Researcher: The target is a histidine kinase/HSP90-like ATPase domain-containing protein from Bacteroidota.

Target sequence: MKSYDVIINHKGNIDLAVIDSILLRLKNYIQDKQLDIVTRKRLYTLAVECLDNIYKHADNLEFHQDMFVEFPPRFIIEKIGEDYMIHTGNVIFEKNKEKITNKINKINSHDQNEINKLYKRALMHAEISDKGGAGLGLIVMARSTGQKIKYDFEKINDKFFYFAMQLTLKK

Starting nanobody, numbered sequentially like the target: QVQLQESGGGLVQAGGSLRLSCKASGINFDFRRFTWYRQAPGKERELVALISAFDTIYTVDSVKGRFTISRDNVQNTVYLEMNNLKPEDTAVYYCNALRIARGVDYWGQGTQVTVSS

Modelled complex:
Amino acid sequence: MKSYDVIINHKGNIDLAVIDSILLRLKNYIQDKQLDIVTRKRLYTLAVECLDNIYKHADNLEFHQDMFVEFPPRFIIEKIGEDYMIHTGNVIFEKNKEKITNKINKINSHDQNEINKLYKRALMHAEISDKGGAGLGLIVMARSTGQKIKYDFEKINDKFFYFAMQLTLKK
Amino acid sequence: QVQLQESGGGLVQAGGSLRLSCKASGINFDFRRFTWYRQAPGKERELVALISAFDTIYTVDSVKGRFTISRDNVQNTVYLEMNNLKPEDTAVYYCNALRIARGVDYWGQGTQVTVSS
């Protein structure tokens, strides 16, 4: 039986208090729907990584908060049939567009076995250095979904792009 | 500039079939969610079917089993296969492409479907 449900639809700043609130709402949904253990672990893990990613980009933009009025951070989880879709959106500096693109494309070029190896390698480097930090979150996303990360950029001006991601948990 | 162009509508007898097409240009087609809506005279526009960027499909109960949405990422085209058509399916059918994170959507001009008894 196919269904359609909007589980989370957040628009606006994402600070730590907001993240806690969103994750609590997600926990309540998971409990109310009695999701199986694998699905709920994967869904929760994806939410944490996506929200952390948005939070880090918003933190980098603290002196440019006027951008959040027209181009607010977004975090959306919806259920279509048996699949979960996660959508994110946030402003980024233009200078980071190529770096983000290269990281996602590199991750998307790997099969699941290669992703597992990347994950283990990134865990070791994250304990010693923060250089793999942003890459670690994306690796966890790919590992959890078993799917390619879809992304898009909308140019705002010479300094900023709106960065959007889509992830799916297929059953 | 985004353009969505529907085609394939027309007049058909009850029990018949039609295939609607929505050709998209000026968008990142592979990233978009597409939705078919319809609007009958004097009624509100209603969702008929949607397809996610990952090919997950939702179809409303009133057309379930009769209508099938699909997408062709090579041709940048979304389809609605309509079978066993009924007079109550008579409407203008619209293709919609949504930038979900931005909350911005784009609409085609619509294509008329008329089902005679």

Modeller: Every structure and outcome here reflects a computer prediction of the interface, not a measurement.

Researcher: The first round gives the binder isoleucine in place of Asn28 and tyrosine in place of Arg33, both in CDR1. What happens?

Modeller: The predicted effect is strongly negative. In the starting design, our reference, Asn28 hydrogen-bonds to target Asp152, while Arg33 bonds to target Tyr4 and forms a salt bridge with Glu78. The variant cannot be placed reliably, so its contacts are unknown.

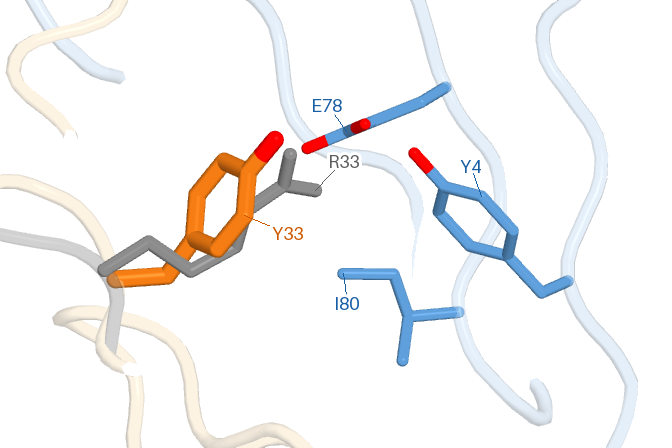
Tyrosine (orange) in place of Arg33 (gray), overlaid on the earlier pose beside target Tyr4, Glu78 and Ile80 (blue). Throughout, dashed lines are the polar contacts of just the one model drawn; only those that persist from model to model count as bonds in the text.

Researcher: What about leucine in place of Phe54 in CDR2, with tyrosine in place of Arg102 in CDR3?

Modeller: That pair is inferior by the score. Leucine loses the phenyl ring's contacts with target Met85, Gln166 and Leu167. Tyrosine still meets target Phe71, but lacks arginine's salt bridge to Glu154 and hydrogen bond to the Glu70 backbone. Either edit could be responsible.

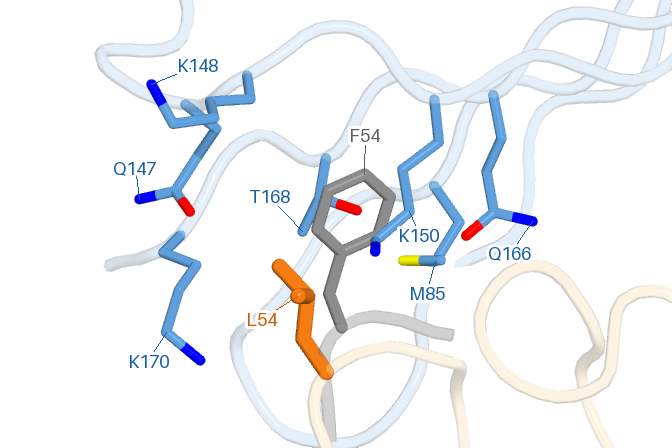
Leucine in place of Phe54, with target Met85, Lys150, Gln166, Thr168 and Lys170.

Researcher: And isoleucine in place of Asn28 alone?

Modeller: The calculation heavily disfavors it, again without a trustworthy pose. Isoleucine's side chain cannot hydrogen-bond, which suggests that asparagine's bond to target Asp152 is an important anchor.

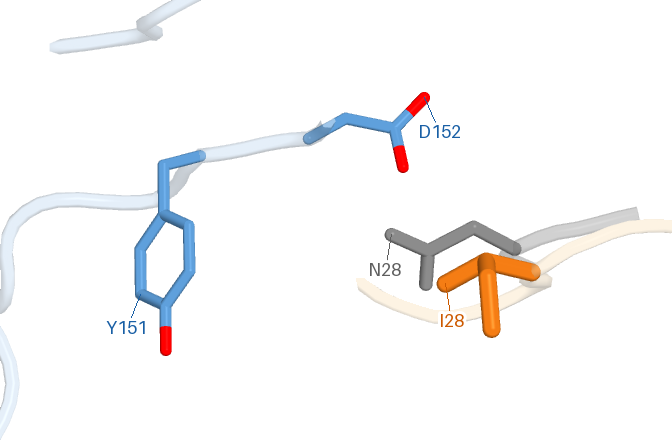
Isoleucine in place of Asn28, overlaid on the earlier pose near target Tyr151 and Asp152.

Researcher: How does serine in place of Ile100, in CDR3, fare?

Modeller: It is predicted to diminish binding. Isoleucine rests against target His87, whereas serine touches Tyr162, and binder Ala101 loses its backbone bond to target Arg74. A nonpolar side chain probably seats this loop better.

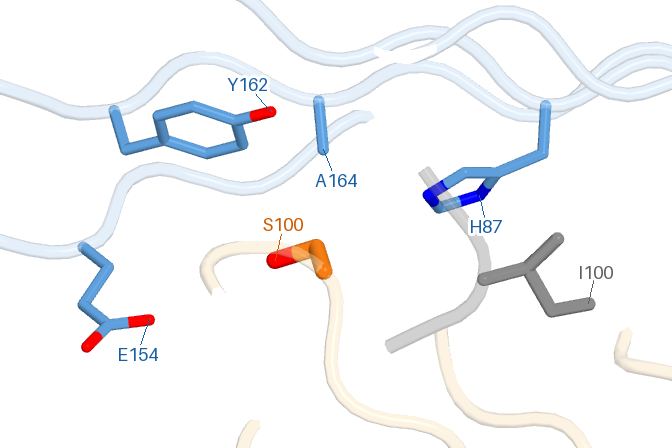
Serine in place of Ile100 near target His87 and Tyr162, with the old binder overlaid on the new pose.

Researcher: Next come phenylalanine in place of Leu50 and lysine in place of Ile57, both in CDR2.

Modeller: Their predicted effect is negative. Phenylalanine adds target Tyr4 to leucine's contact with Ile80, and position 57 only grazes the target either way. Farther off, binder Arg102 loses its salt bridge to target Glu154, so the edits may disturb the wider fit.

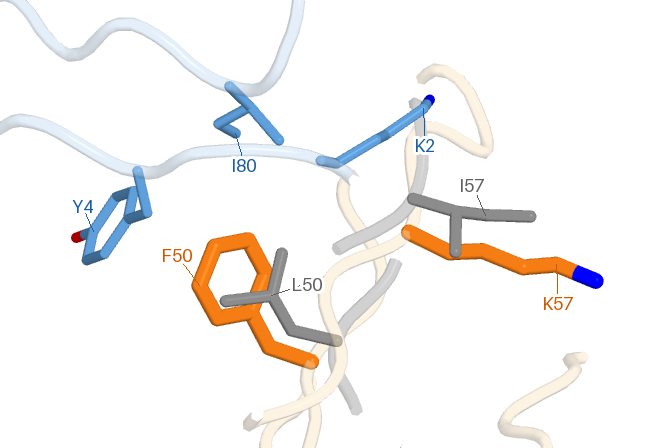
Phenylalanine in place of Leu50 and lysine in place of Ile57, with target Lys2, Tyr4 and Ile80.

Researcher: What does asparagine in place of Arg102 do?

Modeller: It is disfavored by the calculation. Asparagine hydrogen-bonds to target Glu154 and touches Tyr162, but gives up the salt bridge and the contacts with Glu70 and Phe71. Arginine's charge and reach both seem useful.

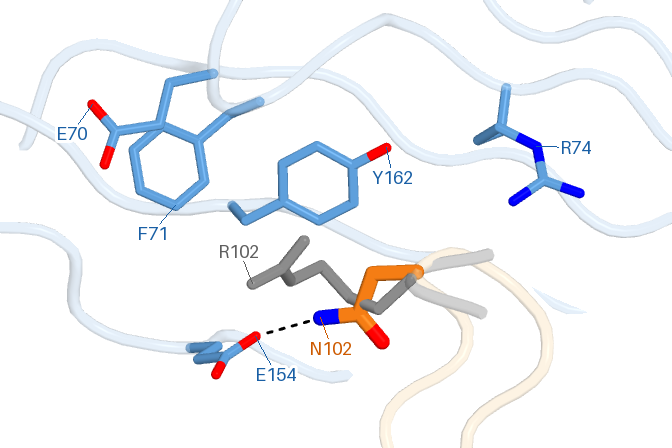
Asparagine in place of Arg102, among target Glu70, Phe71, Glu154 and Tyr162.

Researcher: Suppose tyrosine in place of Arg33 comes with isoleucine in place of Ala101, in CDR3?

Modeller: The predicted effect is about neutral, so the starting design remains the reference. Tyrosine trades the salt bridge for hydrogen bonds to target Glu78 and His87, plus packing. Isoleucine keeps alanine's backbone bond to target Arg74 and adds contacts including Thr88 and Tyr162. More contact brings no net gain here.

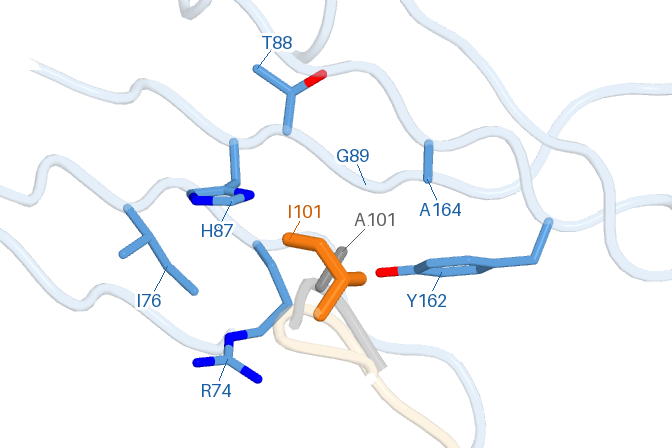
Isoleucine in place of Ala101, with target Arg74, His87, Thr88 and Tyr162.

Researcher: And serine in place of Phe31 in CDR1, with isoleucine in place of Arg99 in CDR3?

Modeller: Together they are predicted to diminish binding. Phe31 lies across the target's strands at Lys150 to Asp152 and Ala164 to Gln166. Serine bonds to target Asp152 but cannot cover that surface. Isoleucine makes no lasting contact, forfeiting Arg99's salt bridges to target Asp152 and Glu154. The two losses cannot be weighed separately.

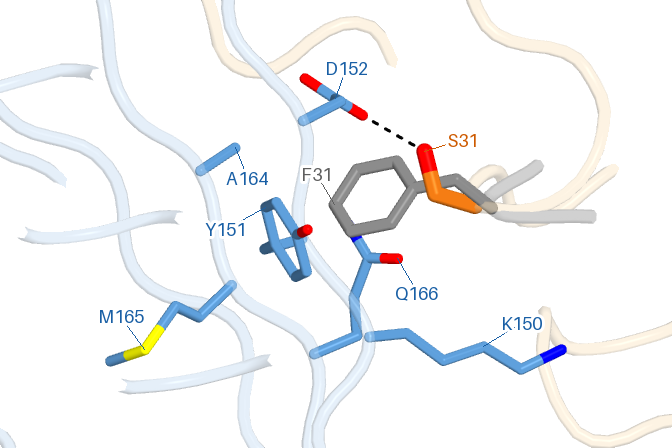
Serine in place of Phe31, beside target Lys150 to Asp152 and Ala164 to Gln166.

Researcher: This round has serine in place of Ala53, in CDR2, and valine in place of Ile100.

Modeller: The pair is superior by the score and becomes the reference. Where alanine simply touches target Lys150, serine bonds to it through the backbone and also hydrogen-bonds to target Gln166. Valine preserves the nonpolar contact with target His87. The new bonds are a plausible cause, though neither edit is isolated.

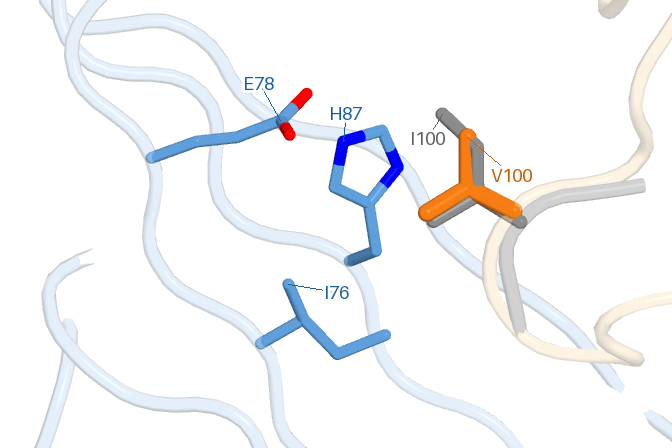
Valine in place of Ile100, near target Ile76, Glu78 and His87.

Researcher: What follows from serine in place of Thr56, in CDR2?

Modeller: It is predicted to boost binding and is carried forward. Both residues sit against target Ile80 and hydrogen-bond to Asp83, so the contacts do not explain why dropping a methyl group helps.

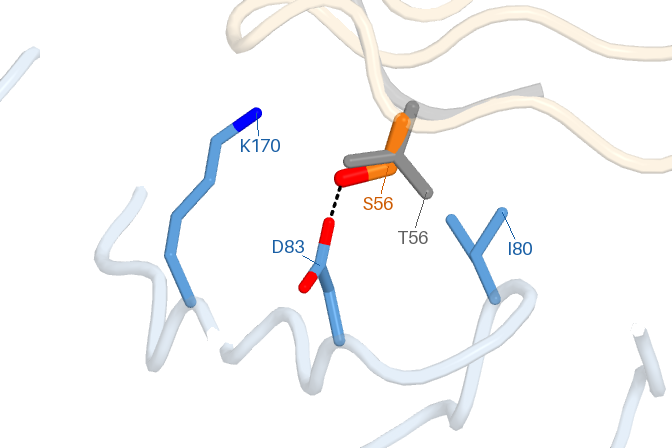
Serine in place of Thr56, with target Ile80, Asp83 and Lys170.

Researcher: How about tyrosine in place of Leu50?

Modeller: It is inferior by the score. Leucine now touches target Tyr4 and Ile80, and tyrosine retains only Ile80. Binder Arg33 also loses its bond to target Tyr4, and binder Arg32 its salt bridge to target Asp152. The ring may be too bulky.

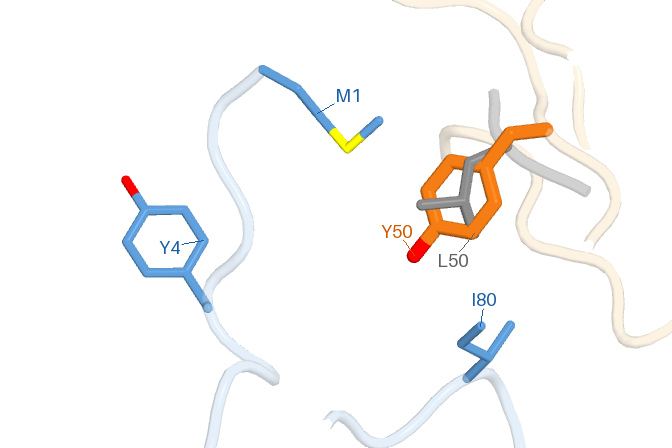
Tyrosine in place of Leu50, near target Met1, Tyr4 and Ile80.

Researcher: Then asparagine in place of Asp30 in CDR1, with alanine in place of Tyr58 in CDR2?

Modeller: The calculation favors them, and both join the reference. Position 30 keeps its backbone bond to target Lys150. Alanine touches target Met1 and Ser3 instead of Ser3 and Tyr4, and binder Thr59 gains a backbone bond to that serine. A smaller side chain may let the target's N-terminus settle closer, although removing the charge at 30 could also matter.

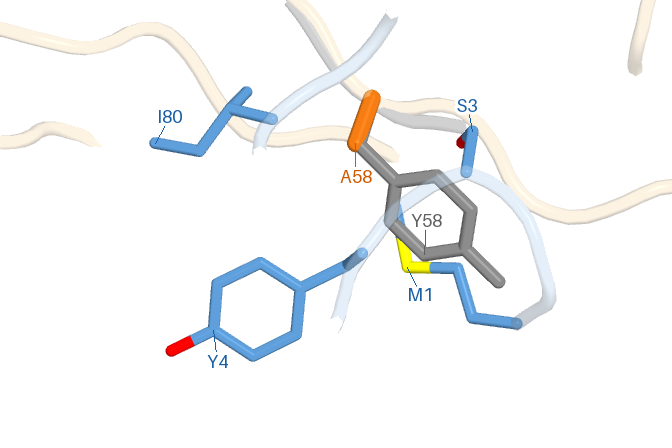
Alanine in place of Tyr58, with target Met1, Ser3, Tyr4 and Ile80.

Researcher: What of threonine in place of Arg33, with arginine in place of Leu98 in CDR3?

Modeller: The predicted effect is negative. Unlike leucine, Arg98 engages the target, taking over Arg33's bonds to target Tyr4 and Glu78. Threonine makes no stable contact, however, and binder Arg99 loses its salt bridge to target Asp152. Supplying the same charge from another loop seems not to be equivalent.

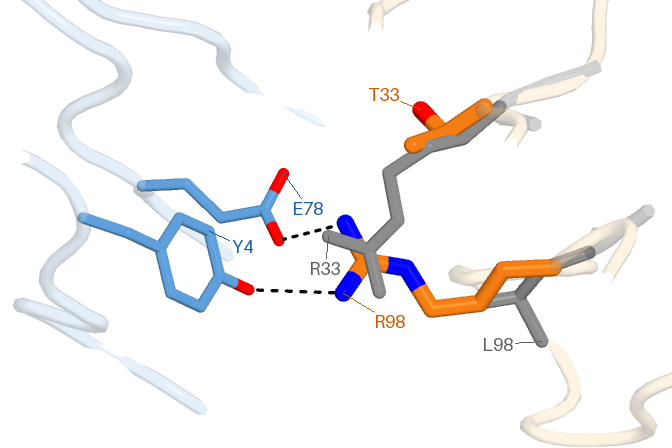
Threonine in place of Arg33 and arginine in place of Leu98, beside target Tyr4 and Glu78.

Researcher: And tryptophan in place of Leu50, with arginine in place of Ser56?

Modeller: They are predicted to diminish binding sharply. Tryptophan keeps leucine's partners, and arginine replaces serine's hydrogen bonds to target Asp83 and Lys170 with a salt bridge to Asp83. Yet backbone bonds vanish from binder Phe54 to target Lys170 and from binder Thr59 to target Ser3. The added bulk may displace CDR2.

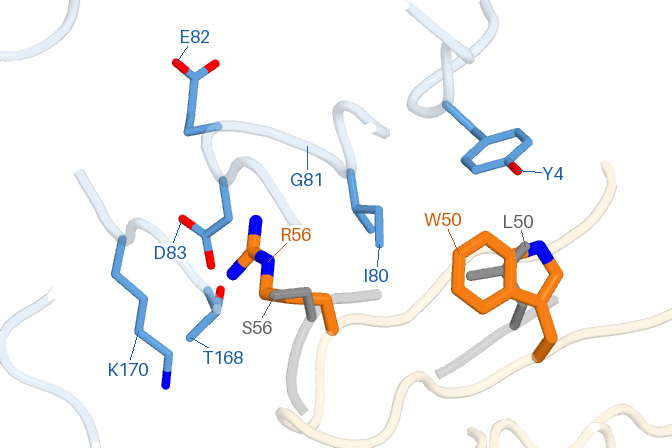
Tryptophan in place of Leu50 and arginine in place of Ser56, with target Tyr4, Ile80, Asp83 and Lys170.

Researcher: Now take methionine in place of Phe34 in CDR1, and isoleucine in place of Val104 in CDR3.

Modeller: The predicted effect is positive, making this the reference. Neither position holds a contact with the target before or after, so the interface offers no explanation. An influence on loop shape is conceivable.

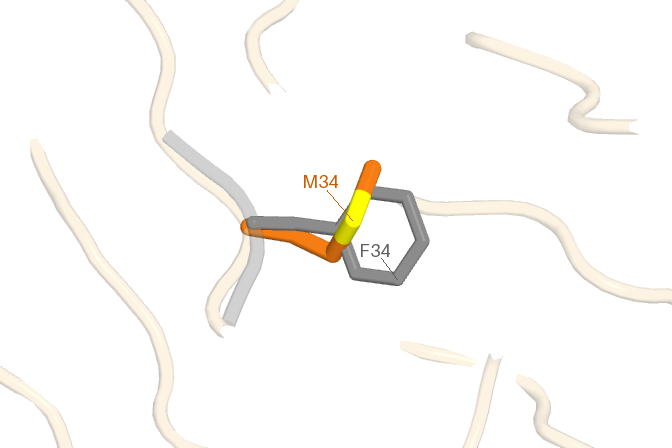
Methionine in place of Phe34, with no target residue near enough to draw.

Researcher: What about aspartate in place of Ser56 and valine in place of Ile57?

Modeller: The pair is far inferior by the score. Aspartate gains a salt bridge to target Lys170, but puts a negative charge beside Asp83, where serine offers a hydrogen bond. Repulsion is a likely cause, since position 57 stays peripheral, but the edits are not separated.

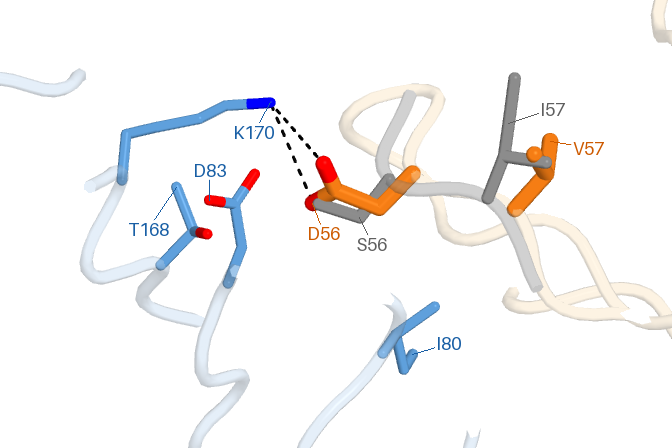
Aspartate in place of Ser56 and valine in place of Ile57, near target Ile80, Asp83 and Lys170.

Researcher: Which design is best overall?

Modeller: The one carrying Asn30, Met34, Ser53, Ser56, Ala58, Val100 and Ile104. It is far superior to the start by the score, with a confidently predicted interface.

Its sequence: QVQLQESGGGLVQAGGSLRLSCKASGINFNFRRMTWYRQAPGKERELVALISSFDSIATVDSVKGRFTISRDNVQNTVYLEMNNLKPEDTAVYYCNALRVARGIDYWGQGTQVTVSS

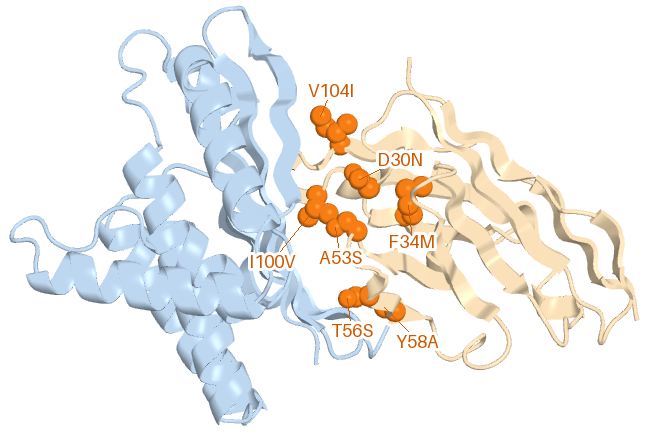
The final complex, with the target pale blue, the binder pale orange and side chains that differ from the start as orange spheres.

Researcher: What does this target want from a binder?

Modeller: The predictions favor polar partners for its acidic residues: binder Asn28 for target Asp152, and binder arginines at 33, 99 and 102 for target Glu78, Asp152 and Glu154. Tyrosine is tolerated at 33, at least alongside isoleucine at 101. Binder Phe31 and Phe54 supply broad aromatic packing on the target's strands, though the evidence for each comes from paired edits.

Elsewhere on the binder they favor modest size: leucine at 50, serine at 53 and 56, alanine at 58 and a branched nonpolar residue at 100. They argue against isoleucine at 28, aromatic rings at 50, serine at 100 and, less certainly, either charge at 56. A new local contact tends not to pay when established bonds elsewhere are lost.